# Mutating a minibinder against a TfoX N-terminal domain-containing protein

The target is a TfoX N-terminal domain-containing protein.

Target sequence: MDNVEIEEVFSSLGPVGIKRMFSGKGIYHQGVIIALYLFDELMLKADAQSAPAFSAAGARQWVYQREGKNPVAMPYWSVPEDAYDDPDEMAKWVRLAFEAGLRAETGKARPKGKTARASAKMRQKGPGEG

Starting binder sequence: QSRKERLKEIFQRIFDKLEDEEDVKELFDELADSDDAEFRAKLKAKSKDPALDEDLDLWDELQ

This is the structural model for those sequences.
């Protein structure tokens, strides 16, 4: 899947940034990581809130397993296959990915090269909401 | 064997060199936030396996 095809998958959200990284591509919306593209497979960000929907749709969580160790479950799930044929379904999954990405950013309270100004207001840099 | 399958195998071998589950989780959290050089430096800092550089070379050949 090339960058144009990736952009089309996320078109219902709006523009995405695609960054090359060690393992493939990171996909960002409004500065928030929402997906990875690894080994020719798109993996959507999820969390405890959204994971049950992915599971019920037959998606697979990225689980790293190695001999003699407990599995490491990553917060990334495959796109449910029927979404590729149904734009309304795809829109749902990519929105869930963005919402999971936003929750992850909020839970971290984390400086990613941003400046924490005297923002007694409510606004953070970037998306303009949440 | 396809290039995709070889990439998956090499990726598995690279991360298998990390002893701790917490190191794997930490590095996976950083995949999207690190450029390639930063990520490799973090890998090397957490792995003691001398074969890591060989697997990184194989990874580079398949890109």
């Amino acid at each position: 899947m090339d960058n144009v095809e990736i952009e089309e998958v996320f078109s219902s959200l709006g523009p995405v940034g695609i960054k090359r990284m060690f393992s493939g591509k990171g996909i960002y919306h409004q500065g928030v990581i929402i997906a990875l593209y690894l080994f020719d497979e798109l993996m959507l960000k999820a969390d405890a809130q959204s994971a049950p929907a992915f599971s019920a749709a037959g998606a697979r969580q990225w689980v790293y397993q190695r001999e003699g160790k407990n599995p490491v479950a990553m917060p990334y799930w495959s796109v449910p296959e029927d979404a590729y044929d149904d734009p309304d379904e795809m829109a749902k999954w990519v929105r869930l990915a963005f919402e999971a990405g936003l929750r992850a950013e909020t839970g971290k309270a984390r400086p990613k090269g941003k400046t924490a100004r005297a923002s007694a207001k409510m606004r953070q840099k970037g998306p303009g909401e949440g | 064997q396809s290039r995709k399958e070889r990439l998956k195998e090499i990726f598995q071998r690279i991360f298998d060199k990390l002893e701790d589950e917490e190191d794997v989780k930490e590095l996976f959290d950083e995949l999207a936030d690190s450029d390639d050089a930063e990520f490799r430096a973090k890998l090397k800092a957490k792995s003691k396996d001398p074969a890591l550089d060989e697997d990184l070379d194989l990874w580079d050949e398949l890109q």

All structures and outcomes here are computed, not measured: the effect of each mutation is inferred from how a predictive model rates the interface.

## Step 1: Leucine 31 to aspartate

Changing the binder's leucine 31 to aspartate makes it less likely to bind, by the model. Leu31, in helix 2, rests against the target's Ser23 and Trp62. Aspartate turns to the target's Met21 and Phe22, and hydrogen-bonds to Ser23 and the backbone there, but leaves Trp62. Binder Val24 and Phe28 also lose their packing on target Tyr64. The new bonds probably cannot repay the cost of putting a charge in a nonpolar spot. The starting design remains the parent, the best so far, on which the next step builds.

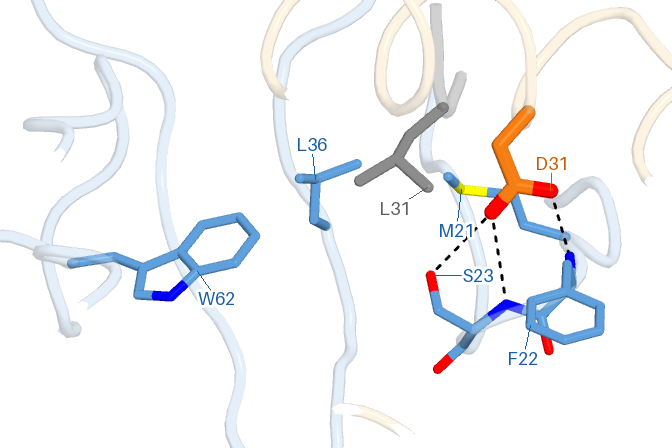
Leucine 31 (gray) to aspartate (orange), with target Met21, Phe22, Ser23 and Trp62 in blue. Throughout, dashed lines are the polar contacts of just the one model drawn; only those that persist from model to model count as bonds in the text.

## Step 2: Leucine 31 to glycine

With leucine 31 mutated to glycine, the model finds binding less likely. Glycine has no side chain to reach the target's Ser23 or Trp62 and keeps no steady contact, while binder Leu7 comes away from target Phe39. Glycine also tends to destabilize helices. Together with step 1, this suggests that the position needs nonpolar bulk, and leucine stays.

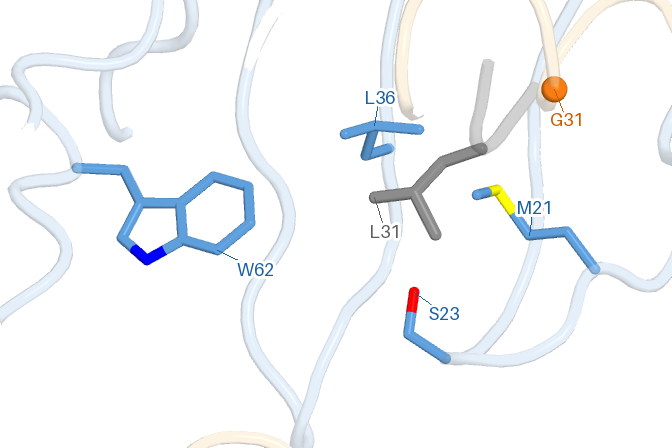
Leucine 31 to glycine, near target Met21, Ser23, Leu36 and Trp62.

## Step 3: Aspartate 33 to tyrosine

Mutating aspartate 33 to tyrosine gives a binder that the model considers more likely to bind. Asp33, in helix 2, only grazes the target's Tyr28. The longer tyrosine brushes the target's Met21, Ile33, Glu105 and Lys108. A ring with a polar tip could suit this mix of nonpolar and charged neighbors, although such light contacts explain little. This design becomes the parent.

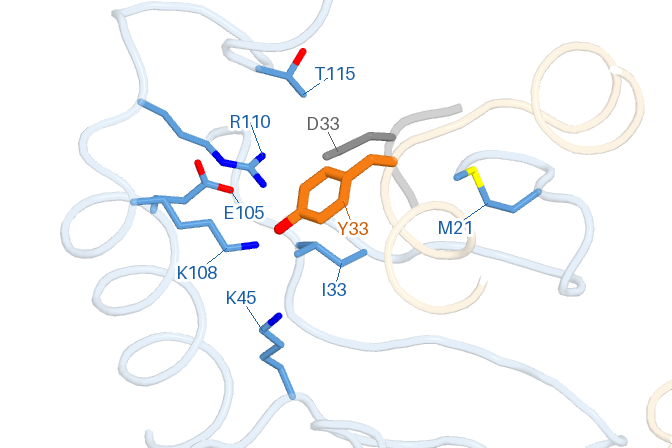
Aspartate 33 to tyrosine, among target Met21, Ile33, Glu105 and Lys108.

## Step 4: Tyrosine 33 to phenylalanine

Tyrosine 33 to phenylalanine lowers the predicted likelihood of binding. The phenylalanine settles on the target's Ile33 but no longer reaches Met21, Glu105 or Lys108. The two side chains differ only by a hydroxyl, so that group appears to matter, perhaps by accommodating the charged neighbors. Tyrosine is kept.

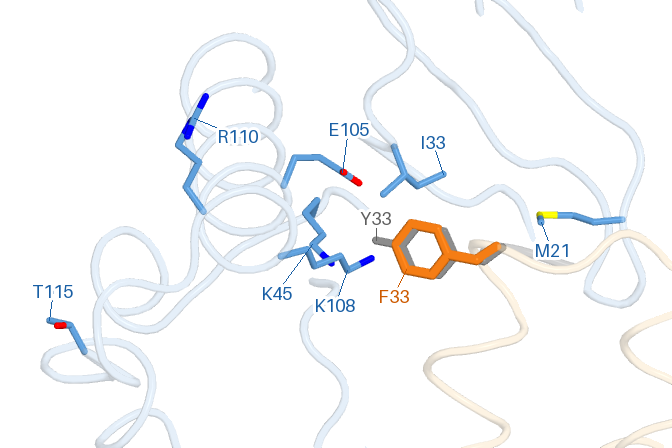
Tyrosine 33 to phenylalanine, with target Ile33, Glu105 and Lys108.

## Step 5: Tryptophan 59 to leucine

Replacing tryptophan 59 with leucine leaves the binder about as likely to bind, by the model. Trp59, in helix 4, lies against the target's Phe22, Ser23 and Phe39 and hydrogen-bonds to the Phe22 backbone. Leucine retains only the packing on Phe22. However, binder Phe11, Leu31 and Leu43 gain contacts along the target's Met21 to Ser23 loop, which may make up the difference. The parent keeps tryptophan.

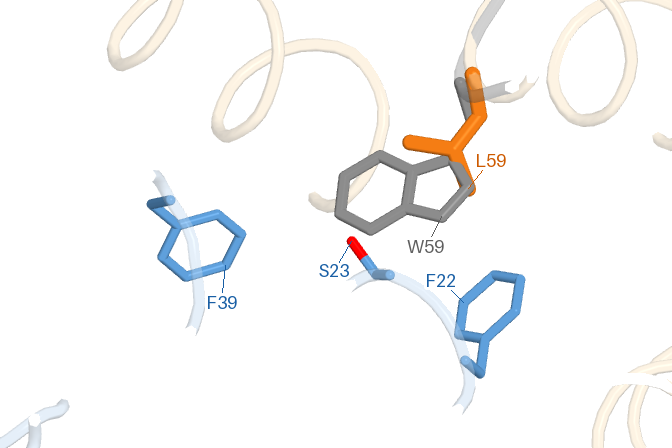
Tryptophan 59 to leucine, beside target Phe22, Ser23 and Phe39.

## Step 6: Positions 11, 19 and 31

This step combines phenylalanine 11 to leucine, glutamate 19 to serine and leucine 31 to methionine, and the model rates the result much less likely to bind. Phe11, in helix 1, contacts the target's Phe22, Phe39 and Trp62. Leucine holds the first two but trades Trp62 for Ser23. Met31 also leaves Trp62, moving to the target's Met21 and Phe22. In the loop after helix 1, Ser19 is as loosely associated with target Arg66 and Lys69 as the glutamate was.

The loss of packing on Trp62 is a plausible cause, but no single mutation can be blamed. None is carried forward.

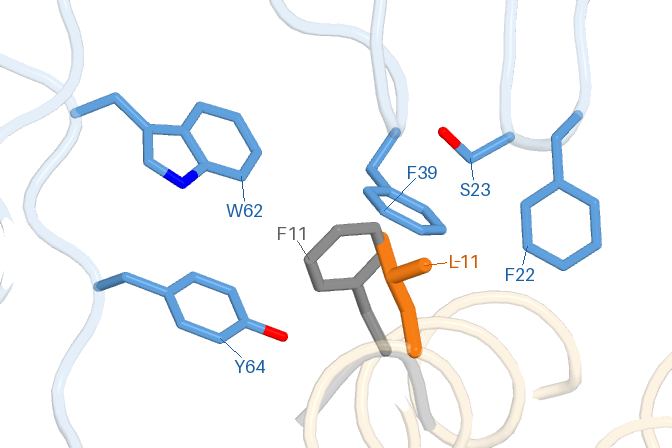
Phenylalanine 11 to leucine, with target Phe22, Ser23, Phe39 and Trp62.

## Step 7: Lysine 4 to arginine

The model sees essentially no change in the likelihood of binding when lysine 4 becomes arginine. Lys4, early in helix 1, leans on the target's Phe39 and forms a salt bridge with Glu41, but also sits near the like-charged Arg60. Arginine keeps only the Phe39 contact. Either the lost attraction and repulsion cancel, or neither matters much. The parent is unchanged.

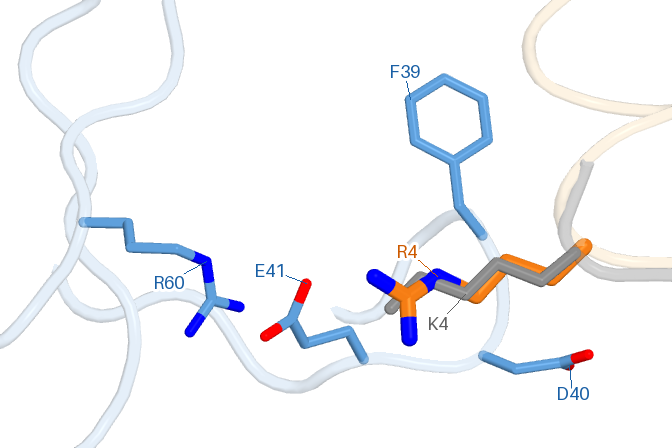
Lysine 4 to arginine, near target Phe39, Asp40, Glu41 and Arg60.

## Step 8: Positions 11, 21 and 34

Phenylalanine 11 to tyrosine, glutamate 21 to lysine and serine 34 to glycine together make binding far less likely, by the model. In the parent, Phe11 sits among the target's aromatic rings. Glu21, in helix 2, touches target Lys69 and hydrogen-bonds to the Asn70 backbone, and the loop residue Ser34 skims target Met21.

The model cannot place the mutant reliably, so there are no new contacts to interpret. A buried hydroxyl, a positive charge beside Lys69 or a looser loop could each contribute. All three mutations are dropped.

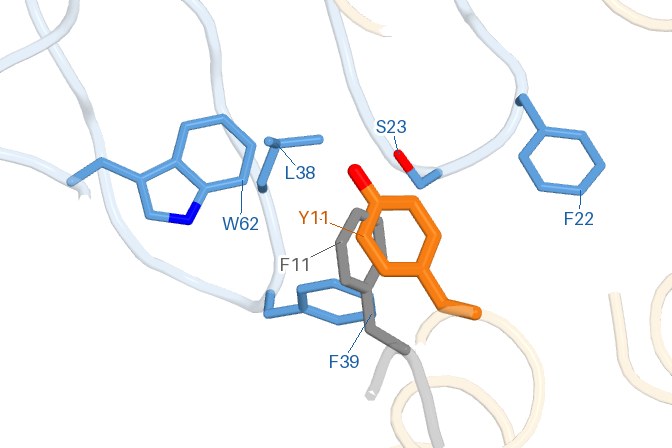
Phenylalanine 11 to tyrosine, with target Phe22, Phe39 and Trp62.

## Step 9: Positions 4, 11 and 28

A design carrying lysine 4 to histidine, phenylalanine 11 to isoleucine and phenylalanine 28 to isoleucine is much less likely to bind in the model. The parent's Lys4 contacts target Phe39 and Glu41. Its Phe11 and Phe28, the latter in helix 2, share target Trp62, and Phe28 also covers Tyr64 and Met74.

Again, no trustworthy arrangement of the complex emerges. Swapping both rings for shorter, branched side chains may hollow out the interface, but the effects cannot be separated. The parent stands.

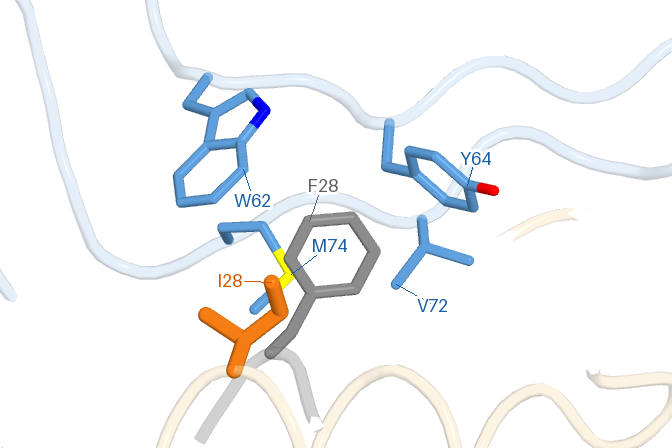
Phenylalanine 28 to isoleucine, with target Trp62, Tyr64, Val72 and Met74.

## Step 10: Valine 24 to glutamate

Valine 24 to glutamate makes the binder less likely to bind, according to the model. Val24, in helix 2, sits against the target's Tyr64. Glutamate instead reaches target Arg66 and forms a salt bridge, while binder Lys25 loses contact with target Val72. Exposed salt bridges compete with water, and this one seems worth less than the packing it replaces. Valine stays.

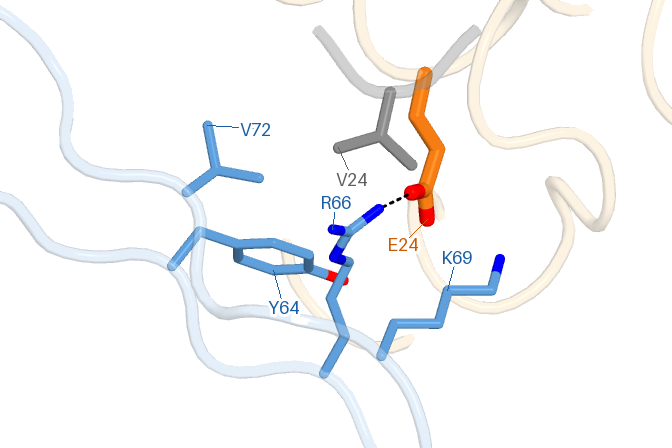
Valine 24 to glutamate, near target Tyr64, Arg66 and Val72.

## Step 11: Tryptophan 59 to phenylalanine

When tryptophan 59 becomes phenylalanine, predicted binding is less likely. The smaller ring still meets the target's Phe22 and Ser23, but loses Phe39 and the hydrogen bond to the Phe22 backbone. The binder shifts on the target, and its Leu7 also leaves Phe39.

Leucine gave up the same tryptophan contacts without penalty in step 5, so their loss alone is not the explanation. The shift may be what costs here. Tryptophan is retained.

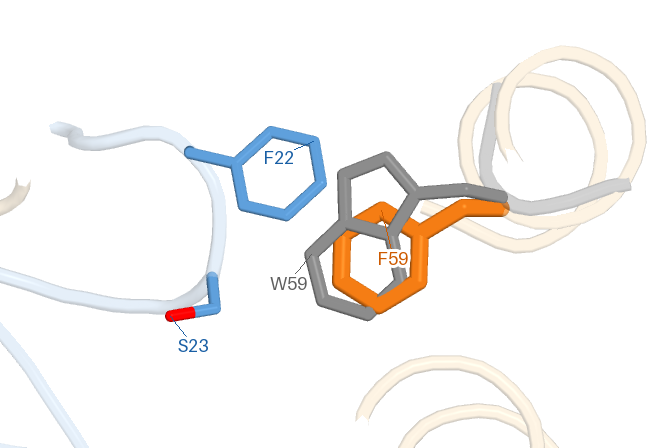
Tryptophan 59 to phenylalanine, beside target Phe22 and Ser23, with the old binder laid onto the new pose.

## Step 12: Positions 4, 21 and 34

With lysine 4 to methionine, glutamate 21 to serine and serine 34 to valine, the binder is much more likely to bind, by the model. Met4 lies against the target's Phe39 and Asp40, giving up both the salt bridge to Glu41 and the repulsion from Arg60. Ser21 replaces the glutamate's contacts with target Lys69 and Asn70 by light touches along that loop. Val34 makes no lasting contact, where serine skimmed target Met21.

Meanwhile, binder Phe28 leaves target Tyr64 and gains Leu36 and Leu38. Better nonpolar packing may underlie the gain, but the credit belongs to the set. All three mutations enter the new parent.

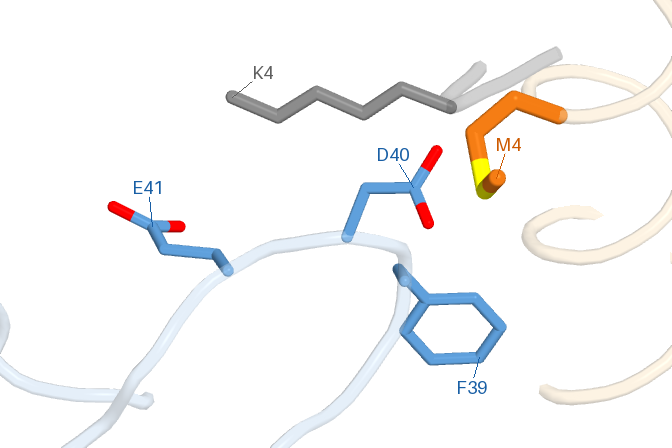
Lysine 4 to methionine, with target Phe39, Asp40 and Glu41.

## Step 13: Phenylalanine 28 to leucine

Phenylalanine 28 to leucine leaves the modelled likelihood of binding roughly where it was. In this parent, Phe28 contacts the target's Leu36, Leu38, Trp62, Met74 and Tyr76. Leucine keeps just Trp62 and Met74, which suggests that these are the partners that count and that a ring is not required. The parent keeps phenylalanine.

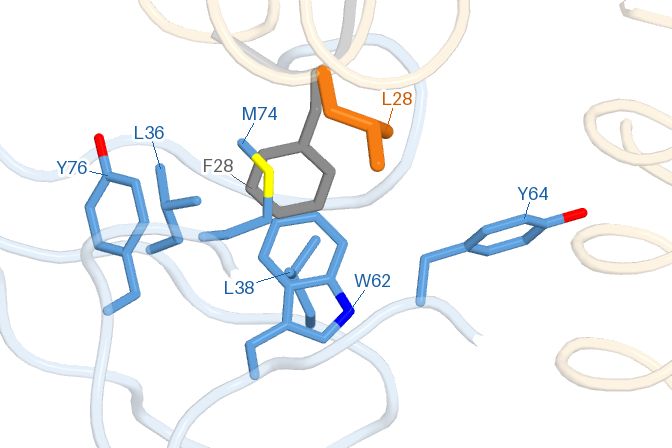
Phenylalanine 28 to leucine, among target Leu36, Leu38, Trp62, Met74 and Tyr76.

## Step 14: Arginine 40 to methionine

By the model, mutating arginine 40 to methionine makes binding far less likely. Both side chains, in helix 3, rest on the target's Phe22. Elsewhere, binder Asp16 loses a backbone hydrogen bond with target Arg66, and binder Phe28 leaves target Leu36. These changes do not clearly account for so large a drop. Arginine's charge may interact favorably with the Phe22 ring or support the binder's own fold. Arginine stays.

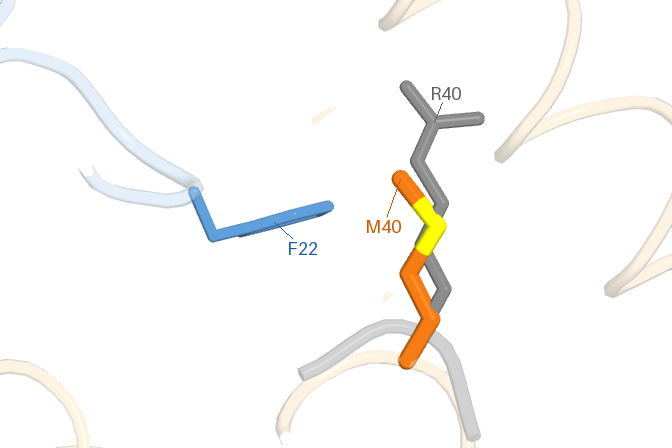
Arginine 40 to methionine, beside target Phe22.

## Step 15: Phenylalanine 28 to tryptophan

Changing phenylalanine 28 to tryptophan sharply reduces the predicted likelihood of binding. The larger ring keeps the target's Met74 and picks up Tyr64, but loses Leu36, Leu38, Trp62 and Tyr76. Binder Phe11 comes off Trp62 as well. Since leucine is tolerated, tryptophan is probably too bulky to fit against Trp62 and disturbs its neighbors. The mutation is not kept.

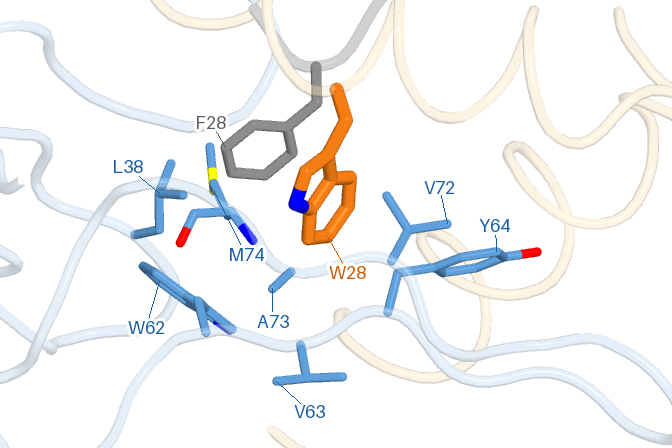
Phenylalanine 28 to tryptophan, with target Leu38, Trp62, Tyr64 and Met74.

## Step 16: Alanine 32 to proline

Alanine 32 to proline yields a design more likely to bind, by the model. Ala32, near the end of helix 2, touches the target's Ile33 and makes a backbone hydrogen bond to Tyr28. Proline preserves both and adds packing on target Tyr28 and Leu36, while binder Phe28 withdraws from Leu36 and Leu38. Proline often disrupts helices, but near a helix end it may be tolerated, and its ring seems to fill this nonpolar patch better. The mutation is kept.

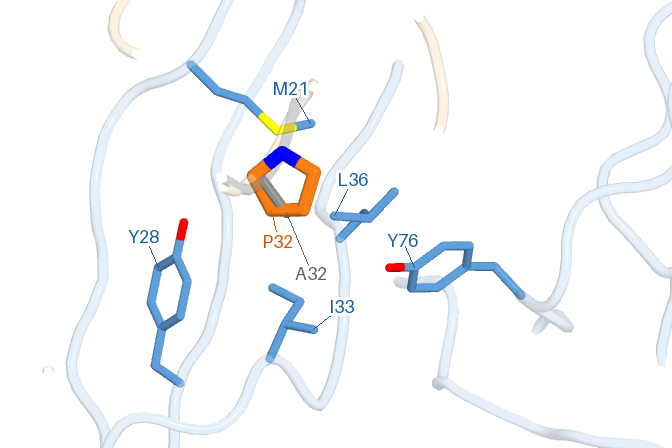
Alanine 32 to proline, with target Tyr28, Ile33 and Leu36.

## The resulting design

The design from step 16 is the best overall. It carries Met4, Ser21, Pro32, Tyr33 and Val34, has a confidently predicted interface, and is much more likely to bind than the starting design, by the model.

Final binder sequence: QSRMERLKEIFQRIFDKLEDSEDVKELFDELPYVDDAEFRAKLKAKSKDPALDEDLDLWDELQ

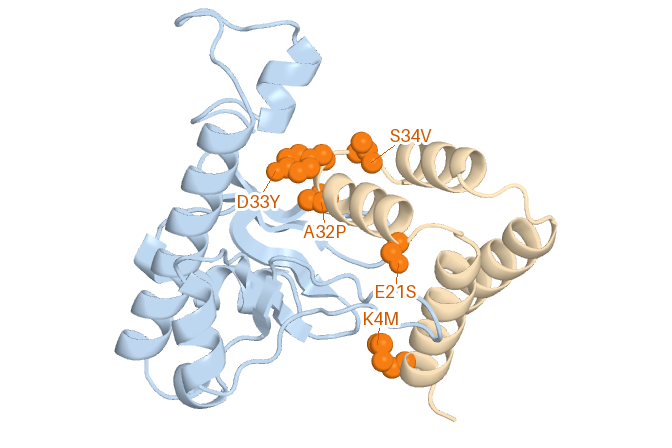
The final complex, with the target pale blue, the binder pale orange and the side chains that differ from the start as orange spheres.

## What this target wants from a binder

The predictions favor nonpolar packing on the target's Phe22, Phe39, Trp62 and Tyr64. Binder Phe11, Phe28 and Leu31 surround Trp62. Position 28 accepts phenylalanine or leucine, and leucine does best among the residues tried at 31. Phe11 seems worth keeping, although it was only changed alongside other residues. Binder Phe15 and Val24 cover Tyr64, while Met4 and Leu7 lie on Phe39. Against Phe22, the model prefers arginine to methionine at position 40, and tryptophan or leucine to phenylalanine at 59.

At the edges, the predictions favor proline at 32 and tyrosine at 33, which in the final complex hydrogen-bonds to target Glu105. Met4, Ser21 and Val34 are supported only as a group. Binder Gln12 and Asp16, never varied, hydrogen-bond to the target's Tyr64 to Arg66 segment.

The predictions argue against acidic side chains at 24 and 31, glycine at 31 and tryptophan at 28. On this surface, a new hydrogen bond or salt bridge appears to be a poor trade for well-fitted nonpolar packing.